The target was 2-iminobutanoate/2-iminopropanoate deaminase from Eubacteriales.

Target sequence: MEFKKEKVYTPLAATPTHNVSQAIKYGNLVFVSGMVGEDENEVLKEGLEAQCEQAFINMKNVLEAAGSSLEKVLFCQIFIAKREDRAIANEVWDRFFLNMDVGPARYTVVAPTVAEPYLFEITCVAGV

Starting antibody Fv (heavy chain H: and light chain L:, each numbered sequentially): VH: QITLKESGPTLVKPTQTLTLTCTVSGFSVSDYVIHWIRQPPGKALEWLGVIIGSGKTKYNAAFMSRLTITKDNSKNQVVLTMNNMDPVDTATYYCARINPDTNSYDYWGQGTLVTVSS VL: DIQMTQSPSSLSASVGDRVTITCKASQDIFIHLAWYQQKPGKAPKLLIYDATKRHTGVPDRFSGSGYGTDFTFTISSLQPEDIATYFCQQGKRFPVTFGQGTKLEIK

Backbone model:
Amino acid sequence: MEFKKEKVYTPLAATPTHNVSQAIKYGNLVFVSGMVGEDENEVLKEGLEAQCEQAFINMKNVLEAAGSSLEKVLFCQIFIAKREDRAIANEVWDRFFLNMDVGPARYTVVAPTVAEPYLFEITCVAGV
Amino acid sequence: QITLKESGPTLVKPTQTLTLTCTVSGFSVSDYVIHWIRQPPGKALEWLGVIIGSGKTKYNAAFMSRLTITKDNSKNQVVLTMNNMDPVDTATYYCARINPDTNSYDYWGQGTLVTVSS
Amino acid sequence: DIQMTQSPSSLSASVGDRVTITCKASQDIFIHLAWYQQKPGKAPKLLIYDATKRHTGVPDRFSGSGYGTDFTFTISSLQPEDIATYFCQQGKRFPVTFGQGTKLEIK
């Protein structure tokens, strides 16, 4: 069976600029773009905790639009702007996966962002 | 069809131990997390605790010293044990399935009223 | 612990009325709020999750709004079968906590 990549879109998350999709669905897999702490009106939340929360909310909304869910997430990559922010990022992670039986695989990196106000970014691969 | 059913005694004397069993159908307790919640007559719901797939438990601090939750994957059951019952523990006891994406309870048992009196 | 305070505690309205119930969290819970309907002698039934999203099979007249600490549940046109007690629930952290409930009656 031949699959084709399918664009995923929801108005419940920020609309990407350039030729970037919020996610791509291919067969039974969904590849979600990096989600930052901007809401659907492209307003960046103030502070690390609120940005983490919003990034997760965006990821949830995109996954739902793809027919997926947080429970179906297989792998996440997390970018944190500062090493000292890891504890807060983990607290937010724990809240979104609070009741998960099997949590996703995760890769966490401290890296400068391309723009200073962005403190957190998350991407994932999920099943459908 | 997804169902949850609480079973156990409906009358317990003070100081005795309550054991309630939640038996589920239509899904496996190895795949989904079940919480215990109670409702005293005419009062708000009170969360009691949960056992997660790894075997890790979380209990409400108010009941922690006398509360044990276990599960049996082969019988598809989650068991609540509560020691040293008191008349203030009179309530309807529910088991409920959490939706892990939303941390909300999408399926509930019918509940069982447990009366604690002499 | 995160306290959930509902208002009003009881409410009477006529069929066809718009009904509004509010829920306030003692701390920021972002979107982590659910609304339930409970009829006498029955278990709660999930209506709204993530503050604003309707659970599968819930009629369009039920809606939720809010973010952070202040949340609103609305029935746009009250029906006779909507007689029940309504609760909010926070899902941000353990222990899970619930509002005291709002008893809704038809005039």

All structures and binding outcomes here were computed, and none was measured.

## Mutant 1: H:P100A

H:Pro100 in CDR-H3 rested against target Glu71, Asn99 and Met100. With alanine there, the design was far less likely to bind, by the model, and had no reliable pose. Losing the ring may have cost packing or loop rigidity in this background. The starting design remained the current lead.

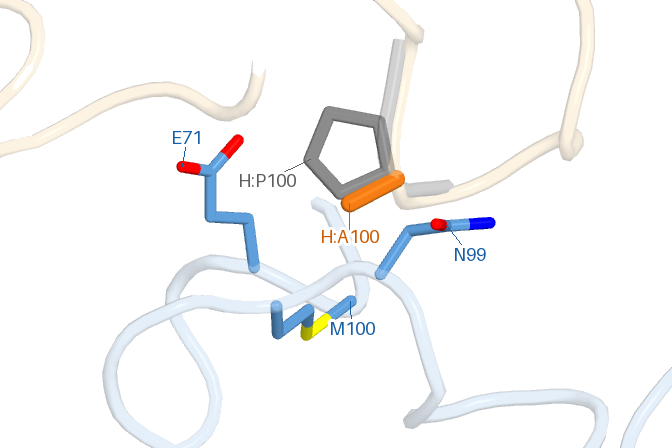
H:P100A beside target Glu71, Asn99 and Met100, with the old side chain gray, the new one orange and target residues blue. Dashes in these pictures mark polar contacts in a single prediction; a bond that most other predictions lack is treated as absent in the text.

## Mutant 2: H:I98L and L:K92V

H:Ile98 in CDR-H3 contacted target Asn99, while L:Lys92 in CDR-L3 lay against the similarly charged target Arg95. The pair of edits brought a large predicted loss and was dropped. With no trustworthy pose and neither edit tested alone, the cause stayed unresolved.

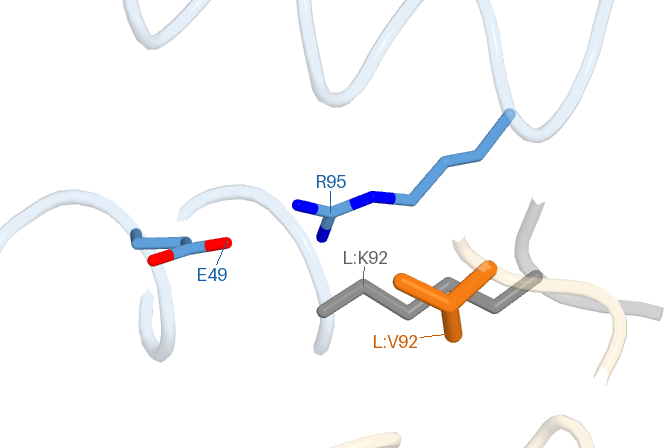
L:K92V near target Glu49 and Arg95.

## Mutant 3: H:H35T

H:His35 in CDR-H1 hydrogen-bonded to target Asn99. The threonine mutant came out far behind in the prediction. Its placement was uncertain, but threonine was plausibly too short to preserve that bond.

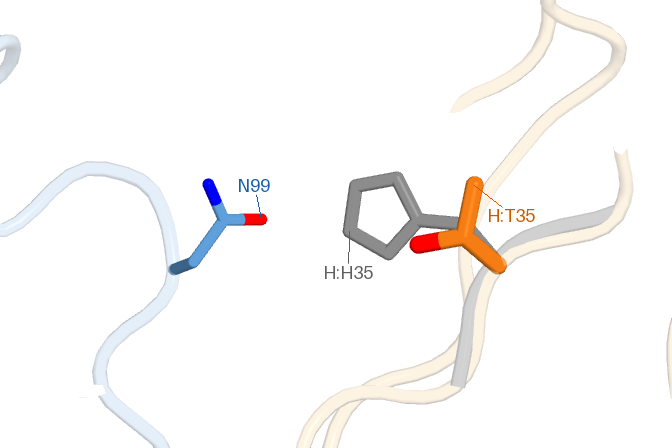
H:H35T laid onto the earlier design's pose, with target Asn99.

## Mutant 4: H:V33Y

H:Val33, also in CDR-H1, only grazed target Asn99. Tyrosine made this a much poorer predicted binder. No dependable pose emerged, so crowding of the target loop by the larger ring was only a possible explanation.

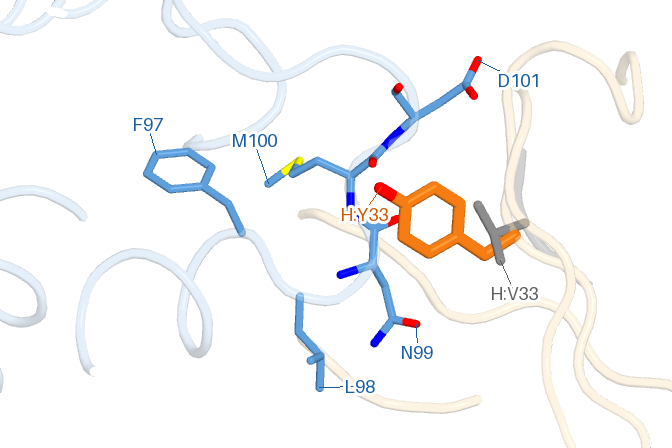
H:V33Y laid onto the earlier design's pose, beside target Phe97 through Asp101.

## Mutant 5: H:N103Q and L:Y49H

H:Asn103 in CDR-H3 hydrogen-bonded to target Asn99 and the backbone of target Arg95, whereas framework residue L:Tyr49 had no consistent target contact. The mutant fell far behind in the prediction, without a convincing pose. Glutamine's extra methylene may have misaligned the bonds, although the framework edit could also have contributed.

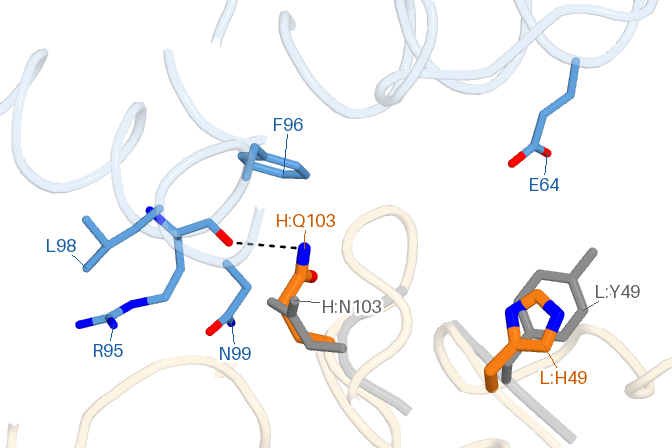
H:N103Q and L:Y49H with target Glu64, Arg95, Phe96, Leu98 and Asn99.

## Mutant 6: L:K53Q

L:Lys53 in CDR-L2 formed a salt bridge with target Glu64 and a hydrogen bond with target Asn61. Glutamine caused a large predicted loss, leaving the starting design as the current lead. The complex could not be modelled reliably, but losing the charge pair was a likely cause, since glutamine is neutral.

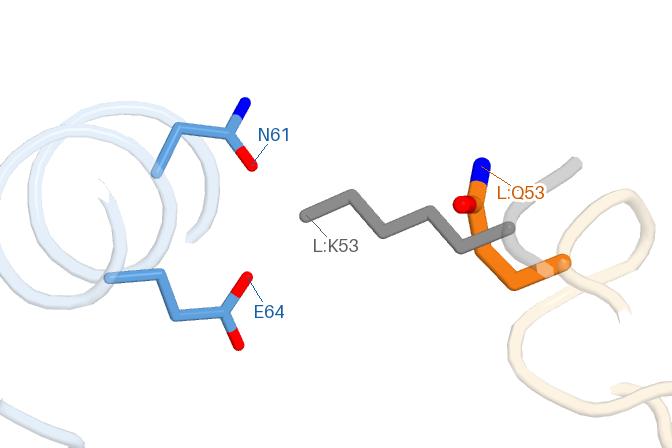
L:K53Q beside target Asn61 and Glu64.

## Mutant 7: L:K92A

This edit shortened L:Lys92, which had pressed its positive side chain against target Arg95. The mutant was a better predicted binder and became the current lead.

L:Ala92 hydrogen-bonded to target Arg95 through its own backbone. Elsewhere, H:Val33 settled against target Asn99, and H:Ile52 and H:Lys58 against target Leu98, while H:Asp101 lost its packing with target Leu70 and L:Lys53 its bond to target Asn61. Relief of charge repulsion probably helped.

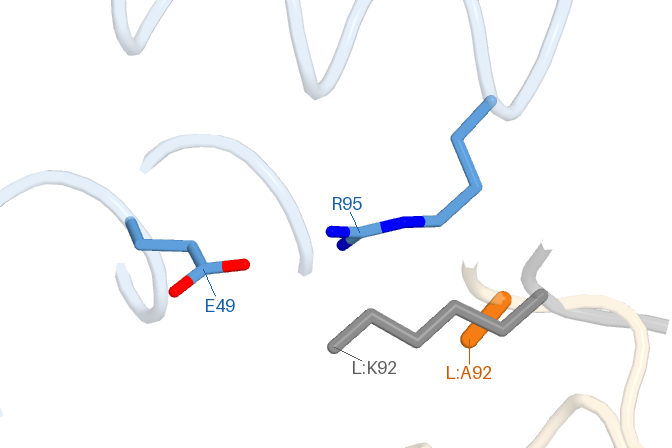
L:K92A near target Glu49 and Arg95.

## Mutant 8: H:I98S and L:A92Y

H:Ile98 sat against target Asn99, and L:Ala92 had its backbone bond to target Arg95. By the model, the mutant was much less likely to bind than the current lead, and no clear pose emerged. Serine may have left a gap, or tyrosine may have been too bulky. As in mutant 2, the two positions could not be judged separately.

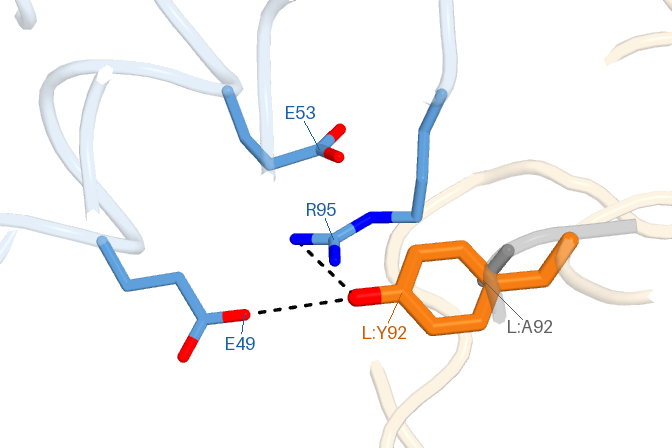
L:A92Y with target Glu49, Glu53 and Arg95.

## Mutant 9: H:P100A and L:R93Y

H:Pro100 touched target Glu71, Asn99 and Met100. L:Arg93 in CDR-L3 formed a salt bridge with target Glu49 but sat near the positive target Arg95. Together the edits gave a predicted gain, and both were carried forward.

H:Ala100 kept the contacts with target Asn99 and Met100. L:Tyr93 hydrogen-bonded to target Glu49 and Arg95 and leaned on the latter, plausibly replacing repulsion with useful contact. H:P100A alone had been a large predicted loss in the starting design, so its effect may have depended on the light-chain changes or been outweighed by them.

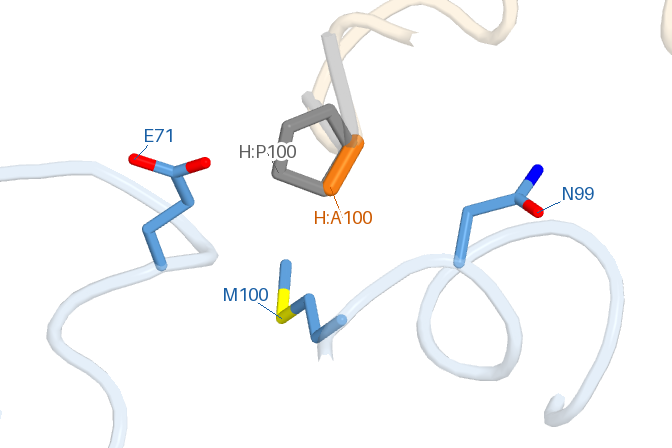
H:P100A with target Glu71, Asn99 and Met100.

## Mutant 10: H:I52F

In the current lead, H:Ile52 in CDR-H2 only brushed target Leu98 and Asp101. Phenylalanine came out ahead in the prediction and was kept.

The ring lay across target Asn99, Met100 and Asp101, apparently filling space that isoleucine could not. H:Ser54 gained hydrogen bonds to target Asp101, and H:Asp101 bonded to target Ser69. In exchange, H:Val33 and H:Lys58 lost their packing, and H:Lys71 its salt bridge to target Asp101.

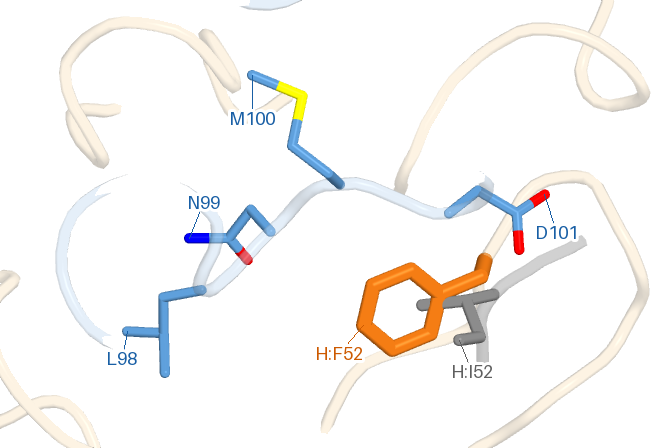
H:I52F with the old binder laid onto the new pose, beside target Leu98 through Asp101.

## Mutant 11: H:D101S, L:L33F and L:Y93D

H:Asp101 in CDR-H3 hydrogen-bonded to target Lys60, Ser69 and the backbone of Leu70 and Glu71, but its charge lay near that same glutamate. L:Leu33 in CDR-L1 had no stable target contact, and L:Tyr93 bonded to and rested on target Arg95. The mutant was more likely to bind, by the model, and became the current lead.

H:Ser101 preserved the hydrogen bonds without the negative charge, a plausible source of the gain. L:Phe33 still made no lasting contact, and L:Asp93 merely skimmed target Leu98. No edit was isolated, so none could take sole credit.

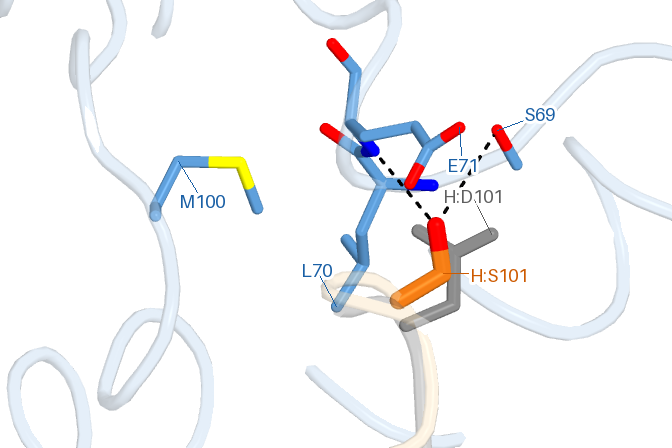
H:D101S beside target Ser69, Leu70, Glu71 and Met100.

## Mutant 12: H:S54N

H:Ser54 in CDR-H2 bonded to target Asp101 through both backbone and side chain. Asparagine left the prediction essentially unchanged and was not adopted. The backbone bond survived, while the side-chain bond and the packing of H:Ala100 against target Asn99 disappeared, suggesting that the hydroxyl was dispensable.

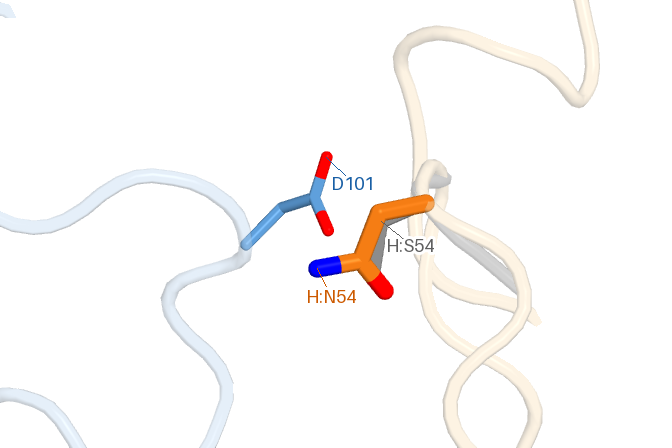
H:S54N next to target Asp101.

## Mutant 13: L:H32N

L:His32 in CDR-L1 hydrogen-bonded to target Glu53 and nestled against target Arg95 and Phe96. The mutant was a poorer predicted binder and was set aside. Asparagine lost the bond and scarcely reached the other two residues, which probably explained the drop. L:Ile31 gained contact with target Phe96, but L:Asp28 came near the like-charged target Glu49.

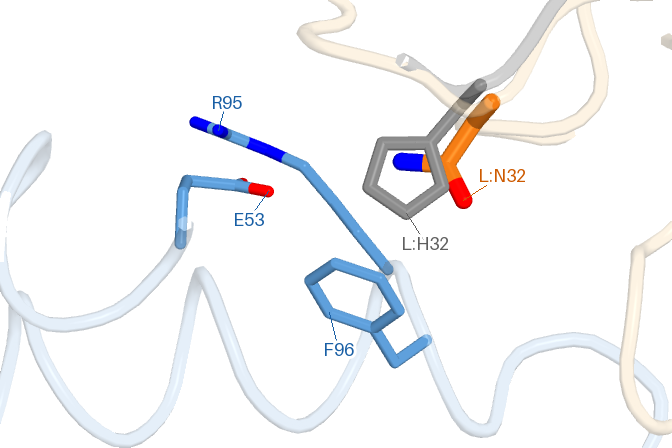
L:H32N with target Glu53, Arg95 and Phe96.

## Mutant 14: H:F52I, H:G53N and L:H32W

H:Phe52 covered target Asn99 through Asp101, and the backbone of H:Gly53 bonded to target Asp101. L:His32 engaged target Glu53, Arg95 and Phe96. Changing all three produced a large predicted loss.

H:Ile52 hardly reached the target loop. H:Asn53 added contacts with target Asp101, but H:His35 and H:Ser54 lost their hydrogen bonds. L:Trp32 kept the packing without the bond to target Glu53, and L:Lys53 approached the positive target Lys60. Undoing H:I52F likely contributed, though its share was unknown.

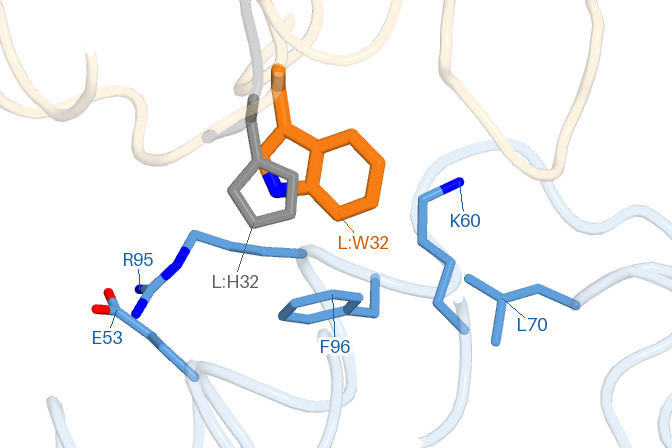
L:H32W among target Glu53, Lys60, Leu70, Arg95 and Phe96.

## Mutant 15: L:D50Y

L:Asp50 in CDR-L2 formed a salt bridge with target Lys60 while lying near the acidic target Glu64. Tyrosine put the mutant far behind the current lead in the prediction. The ring rested against target Lys60, but the salt bridge was apparently worth more than that packing and the relief of repulsion combined.

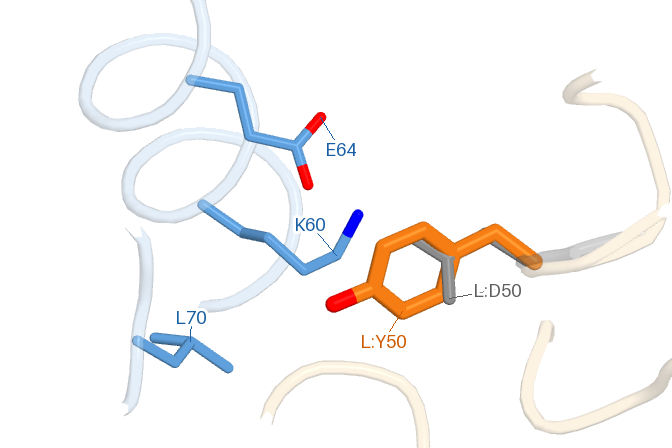
L:D50Y beside target Lys60, Glu64 and Leu70.

## Mutant 16: H:N99H and L:F30Q

H:Asn99 in CDR-H3 made marginal contact with target Glu71, and L:Phe30 in CDR-L1 lay against target Glu49, Glu53 and Arg95. This mutant was less likely to bind, by the model, and was not kept.

H:His99 had no persistent contact. L:Gln30 hydrogen-bonded to target Glu53 and Arg95 but packed only against the glutamate. L:Ile31 and L:Tyr67 also gained bonds to target Glu53, while L:His32 lost its own and H:Ser101 lost its bond to target Ser69. The new polar contacts may not have repaid the lost aromatic packing, although either edit could have been responsible.

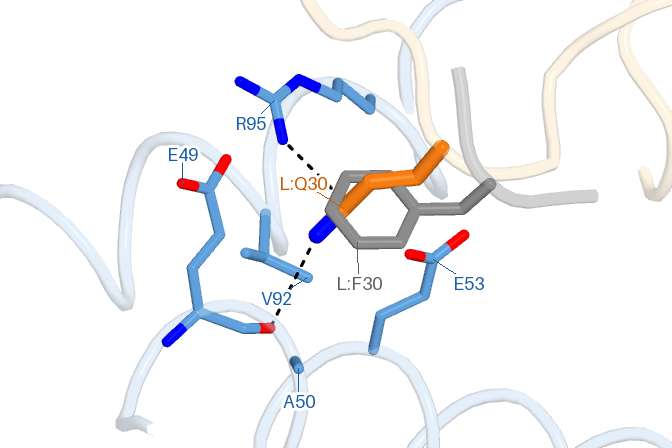
L:F30Q with target Glu49, Ala50, Glu53, Val92 and Arg95.

## The overall design and what the predictions favored

Mutant 11 was the best design, a far better predicted binder than the start. It differed from the start by H:I52F, H:P100A, H:D101S, L:L33F, L:K92A and L:R93D.

Final sequence: VH: QITLKESGPTLVKPTQTLTLTCTVSGFSVSDYVIHWIRQPPGKALEWLGVIFGSGKTKYNAAFMSRLTITKDNSKNQVVLTMNNMDPVDTATYYCARINASTNSYDYWGQGTLVTVSS VL: DIQMTQSPSSLSASVGDRVTITCKASQDIFIHFAWYQQKPGKAPKLLIYDATKRHTGVPDRFSGSGYGTDFTFTISSLQPEDIATYFCQQGADFPVTFGQGTKLEIK

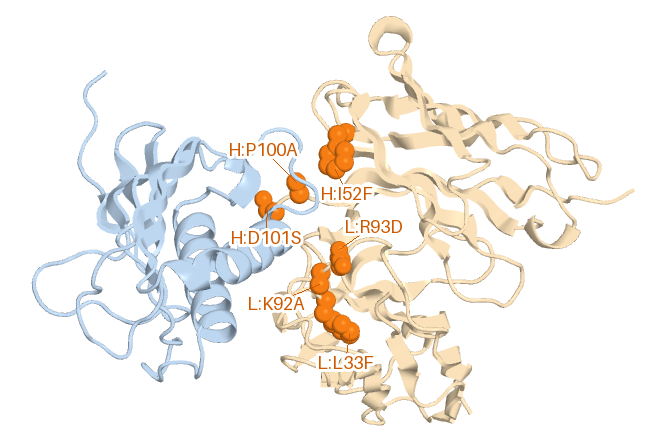
The whole final complex, with the target pale blue, the binder pale orange and side chains that differ from the start as orange spheres.

At the target loop from Leu98 to Asp101, the predictions favored an aromatic ring at H:52 and keeping H:His35 and H:Asn103 as hydrogen-bond partners for target Asn99. H:Ile98, H:Ala100 and L:Phe94 supplied nonpolar packing, and the backbones of H:Gly53 and H:Ser54 held target Asp101. Along the target helices, they favored complementary charges, L:Asp50 for target Lys60 and L:Lys53 for target Glu64, with the rings of L:Phe30 and L:His32 near target Glu53 and Arg95.

They also favored a small neutral residue at L:92 and, less certainly, an uncharged hydrogen-bonding one at H:101. The things to avoid, by the model, were positive charge beside target Arg95, a bulky ring at H:33, smaller replacements for H:His35 or L:His32, and giving up either CDR-L2 salt bridge.